Side-chain swaps in a minibinder against a YdhG-like protein

The target is a YdhG-like domain-containing protein from Alphaproteobacteria.

Target sequence: MTKINNHDAYIAAAPEQFRAMLGRLRAQLSRALPDAKEVMKYNMPGFQIEDTIIAGYAAFSRQCGLYVDPGAIASHADEIASLKLKATKTGVTFSVSNPITDELVEKLAISSRSKKGF

Starting binder sequence: SLSEERVKELLNELLEDPDKAEEVAAKLNILLDDMIDFMMLISPVLSFLKREGVKGRVVKYAETEGGFVVVIEYTTKDGKREYFTVEVELTQQ

A model of the two together, with the target as the first chain:
Amino acid sequence: MTKINNHDAYIAAAPEQFRAMLGRLRAQLSRALPDAKEVMKYNMPGFQIEDTIIAGYAAFSRQCGLYVDPGAIASHADEIASLKLKATKTGVTFSVSNPITDELVEKLAISSRSKKGF
Amino acid sequence: SLSEERVKELLNELLEDPDKAEEVAAKLNILLDDMIDFMMLISPVLSFLKREGVKGRVVKYAETEGGFVVVIEYTTKDGKREYFTVEVELTQQ
């Protein structure tokens, strides 16, 4: 199996039902983080400024995750809960049936950048 | 059930090669989502160790009420031992 080494290849290999949503997420993260570069870290696509990963995303068999600074998650906990999204310390879980909004993606990305000192 | 020593061995393999995250998650019977959470939480520690040119080692693993805690030890260039503690909450699917 070929190693996935860029965001395009990652999204193409993801379950078909998630590809459009992941493409949208990637585009929104790029817009929110114009000074970041795309990287692959821990077999996961991410957005990095200098040595620091600001945001990353992943597809699983039945859901996707967006991963940011834990402070960004904590600062937006009420909004995440009001949207019925599941959160971990660093992540928000979403799916086609319960998607993450572009607005929340932008807020989390910008907050994560700020929490990491950029 | 894995022994504490086996868990520490797997986590130390992960510190040496973060691309093993999926493999280690499977061996630990931890959801990949939670392993990624752990990797995001240790990322500043890994960046620090790389900048300082020193190696870290997992010296403690303990289960908590909702997850686990890991202690990473390193030795500074002047021989002083220092520690990082990382706590992870596990998600059930």
């Amino acid at each position: 199996m070929t190693k996935i080494n860029n965001h395009d290849a990652y999204i193409a290999a993801a379950p078909e039902q998630f590809r459009a949503m992941l493409g949208r997420l990637r585009a929104q993260l790029s817009r929110a983080l114009p000074d970041a570069k795309e990287v692959m870290k821990y077999n996961m696509p991410g957005f990095q400024i200098e040595d620091t990963i600001i945001a990353g995303y992943a597809a699983f068999s039945r859901q996707c995750g967006l991963y940011v600074d834990p402070g960004a998650i904590a600062s937006h906990a009420d909004e995440i809960a009001s949207l019925k999204l599941k959160a971990t310390k660093t992540g928000v879980t979403f799916s086609v049936s319960n998607p993450i909004t572009d607005e929340l993606v932008e807020k989390l990305a910008i907050s994560s950048r700020s929490k990491k000192g950029f | 059930s894995l022994s504490e020593e086996r868990v520490k061995e797997l986590l130390n393999e992960l510190l040496e090669d973060p691309d093993k995250a999926e493999e280690v998650a499977a061996k630990l019977n931890i959801l990949l989502d939670d392993m990624i959470d752990f990797m995001m939480l240790i990322s500043p520690v890994l960046s620090f160790l790389k900048r300082e040119g020193v190696k870290g080692r997992v010296v403690k693993y303990a289960e908590t009420e909702g997850g686990f805690v890991v202690v990473i030890e390193y030795t500074t260039k002047d021989g002083k031992r220092e520690y990082f503690t990382v706590e992870v909450e596990l998600t059930q699917q």

None of these binders has been made or tested, so every structure and every effect on binding is a prediction.

1. What does D37V do, given that D37 on the binder's third helix hydrogen-bonds to target T88 and T90, including the backbone of T90? Computed binding goes down, and the starting design remains the current lead. The variant cannot be placed reliably on the target. Valine's side chain forms no hydrogen bonds, so the swap probably removes a polar anchor.

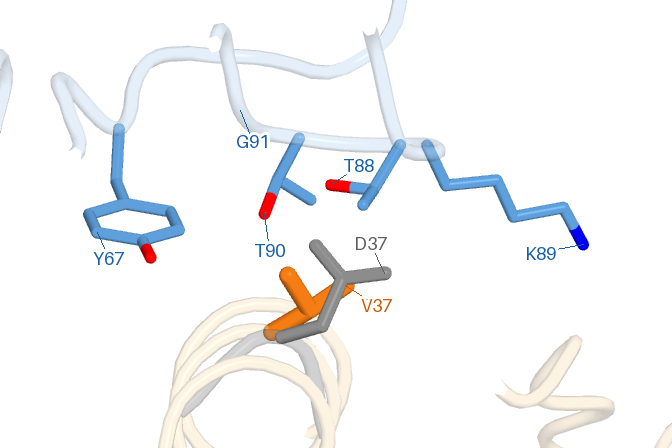
D37V overlaid on the earlier pose, with the old side chain gray, the new one orange, and target residues including T88, K89 and T90 blue. In every panel, a dashed line is a polar contact in that particular model; the description keeps to bonds found in a majority of the models.

2. How does S43E fare, at a third-helix position where serine only grazes target Y42? Predicted binding is improved, and this variant becomes the current lead. The glutamate forms a salt bridge with target K41 and rests against target Y42 and I53. Its extra length seems to bring within reach a patch that serine largely misses.

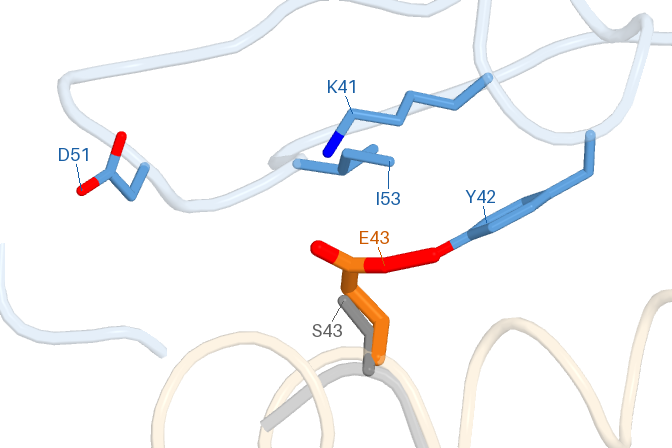
S43E beside target K41, Y42, D51 and I53.

3. What follows from D33S, which replaces a third-helix aspartate that lies against target F60 and hydrogen-bonds to target Q63? Computed binding goes up sharply, and the swap is kept. Serine still touches F60 and has a backbone hydrogen bond to target Y67, while binder D37 and E43 lose their packing against target T90 and I53, respectively. These contacts do not readily explain so large a gain; aspartate's particular geometry may fit poorly here.

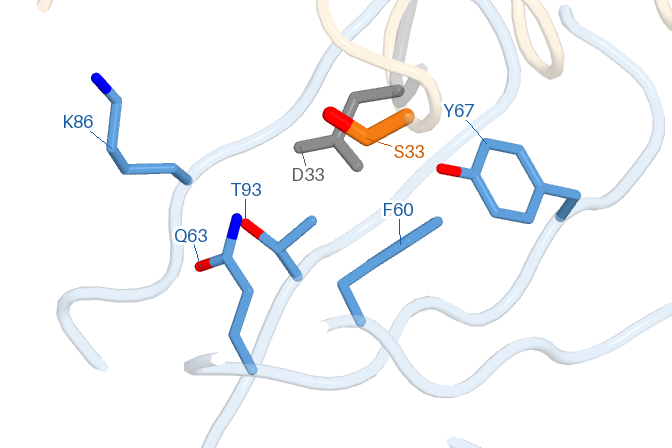
D33S with target F60, Q63 and Y67.

4. What is the effect of L41A, where the binder's third-helix leucine leans on target K89 and T90? The variant is expected to be a much weaker binder, so leucine stays. Alanine touches only K89. A lone methyl group may be too small to cover this target loop, though the lost contact need not be the whole explanation.

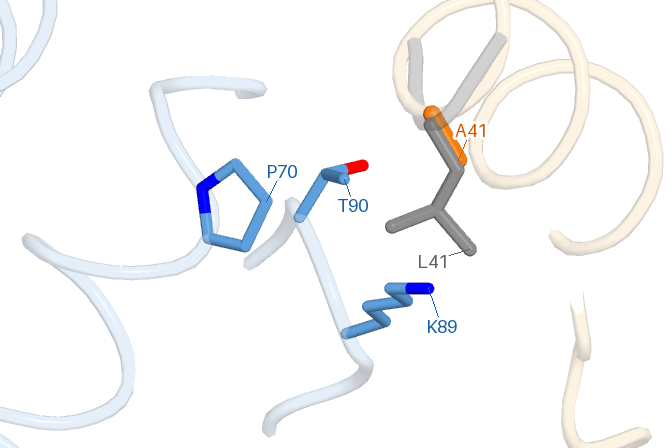
L41A next to target P70, K89 and T90.

5. What happens with D37S, when the binder's aspartate hydrogen-bonds to target T88 and T90 and to the backbone of K89 and T90? Predicted binding is greatly reduced, and the current lead stands. Serine still bonds to both threonines but not to the K89 backbone. Binder L41 also loses touch with K89, and binder S33 loses its bond to target Y67. A neutral hydroxyl apparently holds this loop less well than a carboxylate, which can accept hydrogen bonds from several directions.

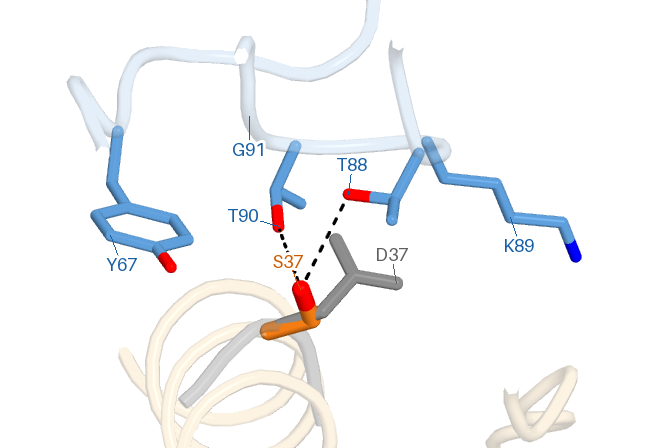
D37S among target Y67, T88, K89 and T90.

6. How do A21I and E43W work together? Binder A21, on the second helix, has no lasting target contact, while binder E43 pairs with target K41 and touches Y42. Computed binding goes up, and both swaps enter the current lead. Isoleucine reaches target Y42, and tryptophan gives up the salt bridge to lie against target K41, Y42 and I53. Binder M40 also gains contact with target I53 and V68. More buried nonpolar surface is a plausible reason, but neither swap can be credited alone.

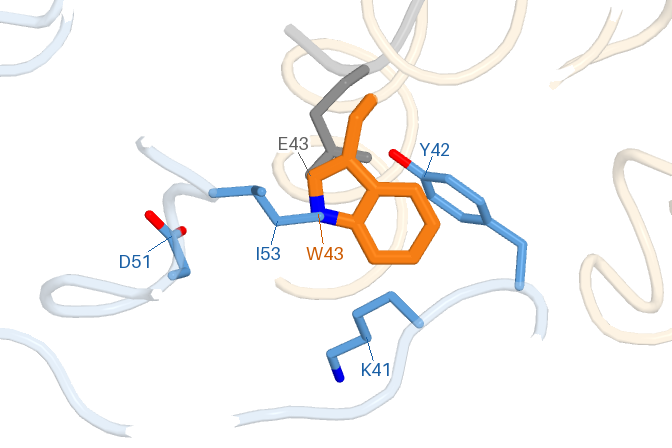
E43W with target K41, Y42, D51 and I53.

7. What does S33E change, where the binder's serine touches target F60 and has a backbone hydrogen bond to target Y67? Predicted binding is essentially unchanged, and serine is retained. Glutamate keeps both contacts and adds a hydrogen bond to target Q63, while binder D37 loses its packing against target T90. Negative charge is evidently tolerated here, which suggests that aspartate's drawback lies in its shape or reach.

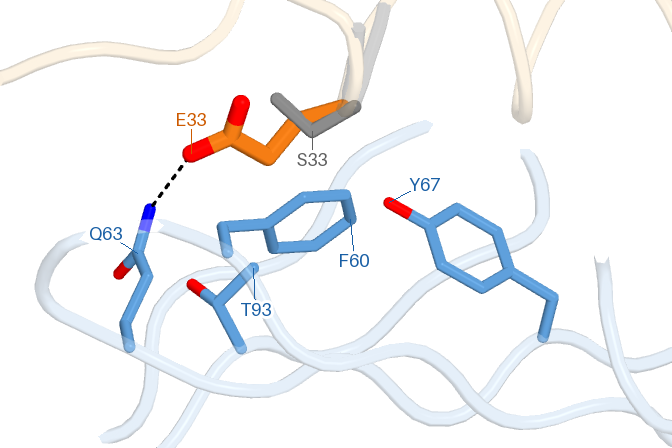
S33E near target F60, Q63, Y67 and T93.

8. What comes of M39W, at a third-helix methionine that rests on target Y42? Computed binding goes down steeply, and the swap is dropped. Tryptophan still touches Y42, but the binder shifts. Its I21 moves from target Y42 to F60, its E22 meets target F60 and S61, and its D19 loses a salt bridge to target K3 and a backbone hydrogen bond to target N43. The rigid ring probably cannot fit where flexible methionine does without displacing the binder.

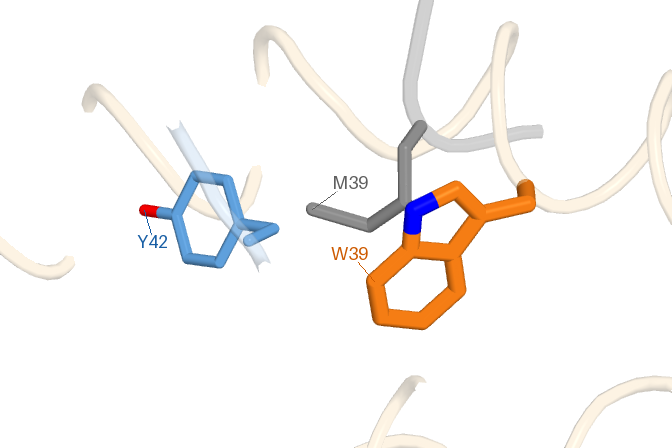
M39W beside target Y42.

9. How does the binder respond to I21V with D37R, when its isoleucine touches target Y42 and its aspartate bonds to target T88 and T90? Predicted binding is greatly reduced, and neither swap is kept. No dependable model of the complex emerges. Arginine puts a long, positive hydrogen-bond donor where a compact acceptor sat, close to target K89. That is the likelier cause, although the smaller valine may contribute.

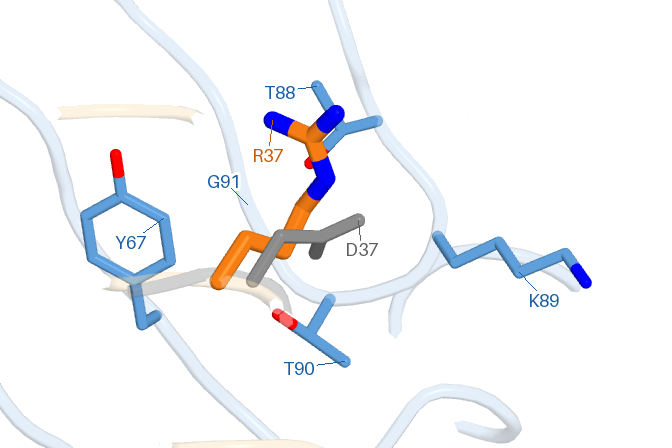
D37R overlaid on the earlier pose, with target T88, K89 and T90.

10. What about D37S with M39R, replacing the binder's aspartate at target T88 and T90 and its methionine at target Y42? This variant is expected to be a far weaker binder, and the current lead holds. Its position on the target is too uncertain to assign contacts. D37S already carries a large penalty alone, so the result says little about arginine at binder position 39.

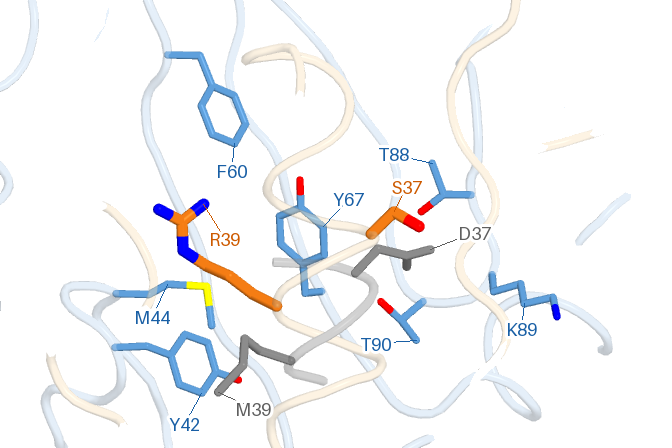
D37S and M39R overlaid on the earlier pose, with target Y42, M44, T88 and T90.

11. Where do W43E and S47N take the design? The binder's tryptophan lies against target K41, Y42 and I53, and its serine, a turn further along the third helix, only brushes target D51. Predicted binding is improved, and both swaps are carried forward. Glutamate restores the K41 salt bridge, still touches Y42 and I53, and hydrogen-bonds to Y42 and the I53 backbone. Asparagine sits against D51 and bonds to its backbone. The gain plausibly comes from this joint polar network, so it does not settle whether glutamate alone beats tryptophan.

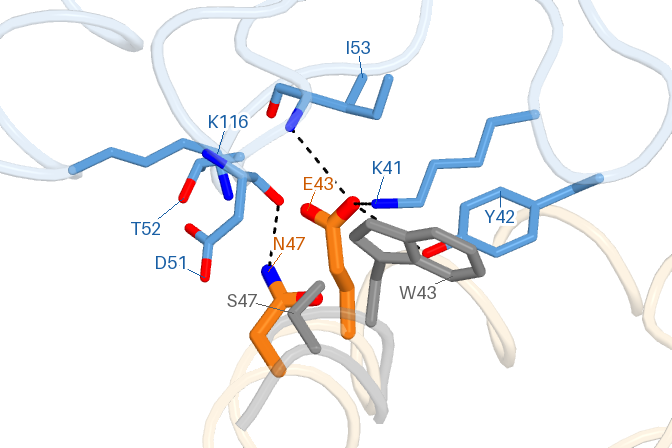
W43E and S47N with target K41, Y42, D51 and I53.

12. What results from D37A with E43F, given binder D37's bonds to target T88 and T90 and binder E43's network with target K41, Y42 and I53? Computed binding goes down a long way, and both acidic residues stay. The variant has no trustworthy placement on the target. Neither new side chain can make the old hydrogen bonds, so the helix probably loses polar attachments at both sites.

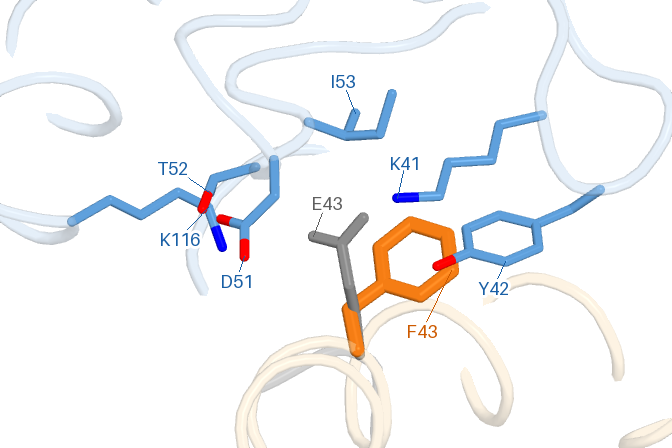
E43F overlaid on the earlier pose, with target K41, Y42 and I53.

13. How do D37W and E43W fare at those same binder positions, one facing target T88 and T90, the other target K41, Y42 and I53? A much weaker binder is expected, and the variant is set aside. Its contacts cannot be modelled with confidence. Since tryptophan at position 43 features in an earlier lead, suspicion falls mainly on position 37, where a bulky ring seems a poor substitute for the carboxylate.

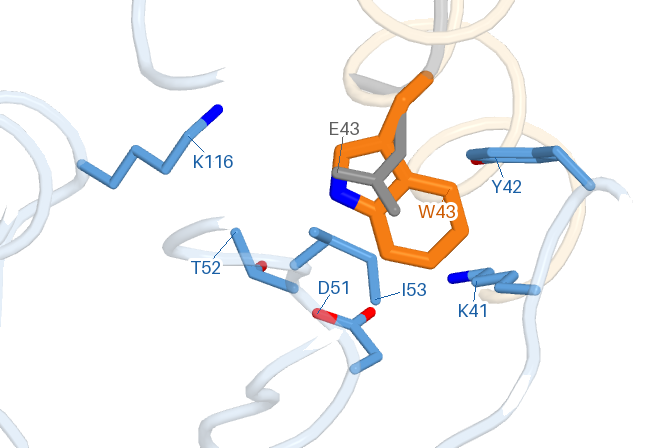
E43W overlaid on the earlier pose, with target K41, Y42 and I53.

14. What do L41Q and T91S do? Binder L41 now touches target P70, K89 and T90, while binder T91, in a loop near the chain's end, skims target T88. Predicted binding is about the same, and the current lead is kept. Serine remains marginal, glutamine touches only K89, and binder D37 gains a bond to the K89 backbone. Alanine at position 41 also touches only K89 yet fares far worse, so side-chain size may matter more here than strictly nonpolar character.

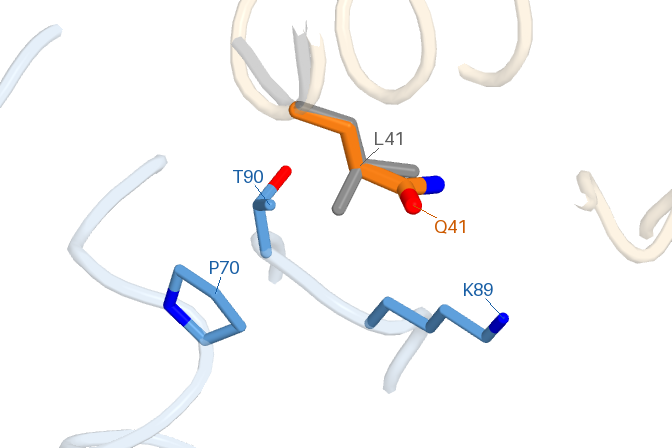
L41Q next to target P70, K89 and T90.

15. What is the effect of I21Y with N47Q, where the binder's isoleucine touches target Y42 and N43 and its asparagine bonds to the backbone of target D51? Computed binding goes down, and neither swap is adopted. Tyrosine keeps only the Y42 contact, and glutamine merely grazes target K41 and D51. Binder D19 also loses its links to target K3 and N43. The ring may disturb the neighboring binder loop, and the longer amide may overshoot its partner, but these effects cannot be separated.

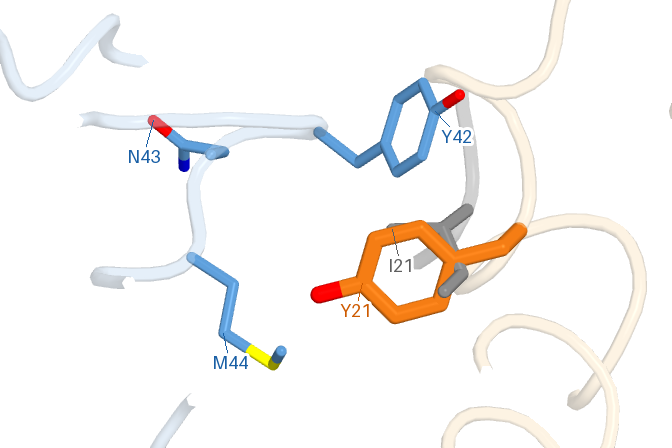
I21Y with target Y42, N43 and M44.

16. What happens with P18L and M40N, when the binder's loop proline touches target Y42 and its third-helix methionine nestles among target I53, Y67, V68 and T90? Predicted binding is sharply reduced, leaving the current lead in place. Leucine still touches Y42. Asparagine hydrogen-bonds to Y42 and T90 but loses I53, Y67 and V68. Those bonds probably fail to repay the lost nonpolar packing, though removing proline may also loosen the binder's loop.

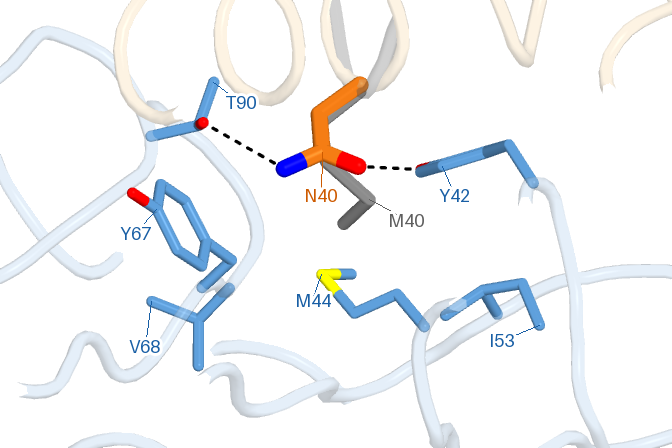
M40N among target Y42, I53, Y67, V68 and T90.

17. How do N47H and R51N affect the third helix, where binder N47 bonds to the backbone of target D51 and binder R51 forms a salt bridge with that same aspartate? The variant is expected to be a weaker binder and is not kept. Histidine only brushes target D51 and T52, the new asparagine finds no steady partner, and binder E43 loses its bond to the target I53 backbone. A thinner polar network is the likely cause, with each swap's share unknown.

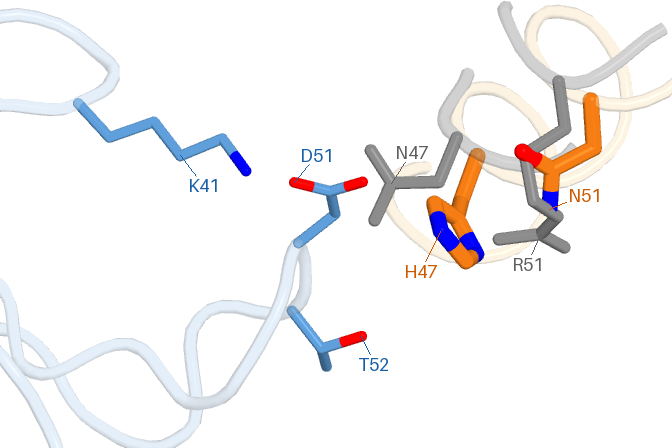
N47H and R51N near target K41, D51 and T52.

The best design overall is variant 11, which carries A21I, D33S, S43E and S47N and is predicted to bind far better than the starting design.

Its sequence: SLSEERVKELLNELLEDPDKIEEVAAKLNILLSDMIDFMMLIEPVLNFLKREGVKGRVVKYAETEGGFVVVIEYTTKDGKREYFTVEVELTQQ

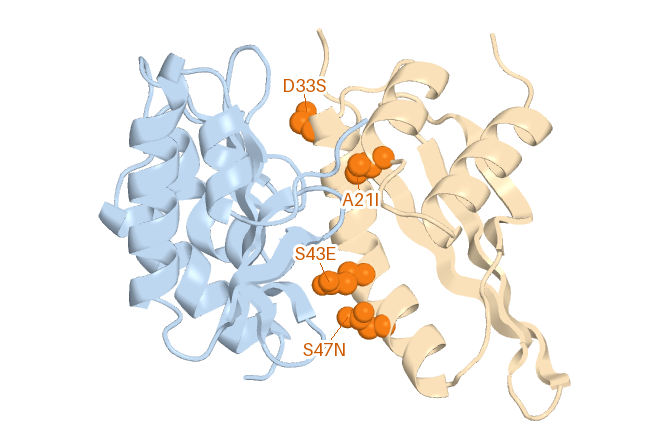
The whole final complex, with the target pale blue, the binder pale orange, and the side chains that differ from the start as orange spheres.

What does this target want from a binder? The predictions favor an interface built around the binder's third helix, with aspartate at position 37 hydrogen-bonding to the target loop from T88 to T90. Every variant that replaces it fares worse. Nearby, they favor a long nonpolar side chain at binder position 40, against target I53, Y67 and V68, and flexible methionine at 39, against target Y42. Binder position 41 suits something of leucine's size, and 33 suits serine or glutamate. Binder L32 and I36 also cover target F60, although no variant probes them.

Around that core, the favored binder combines E43, N47 and R51, which meet the charges of target K41 and D51 and the nearby backbone. It also places I21 against target Y42 and N43 and keeps its D19 paired with target K3.

On the binder, single swaps argue against aspartate at 33, valine or serine at 37, tryptophan at 39 and alanine at 41. With less certainty, paired swaps argue against a short polar residue at 40, tyrosine at 21, and giving up the contacts that positions 47 and 51 make with target D51.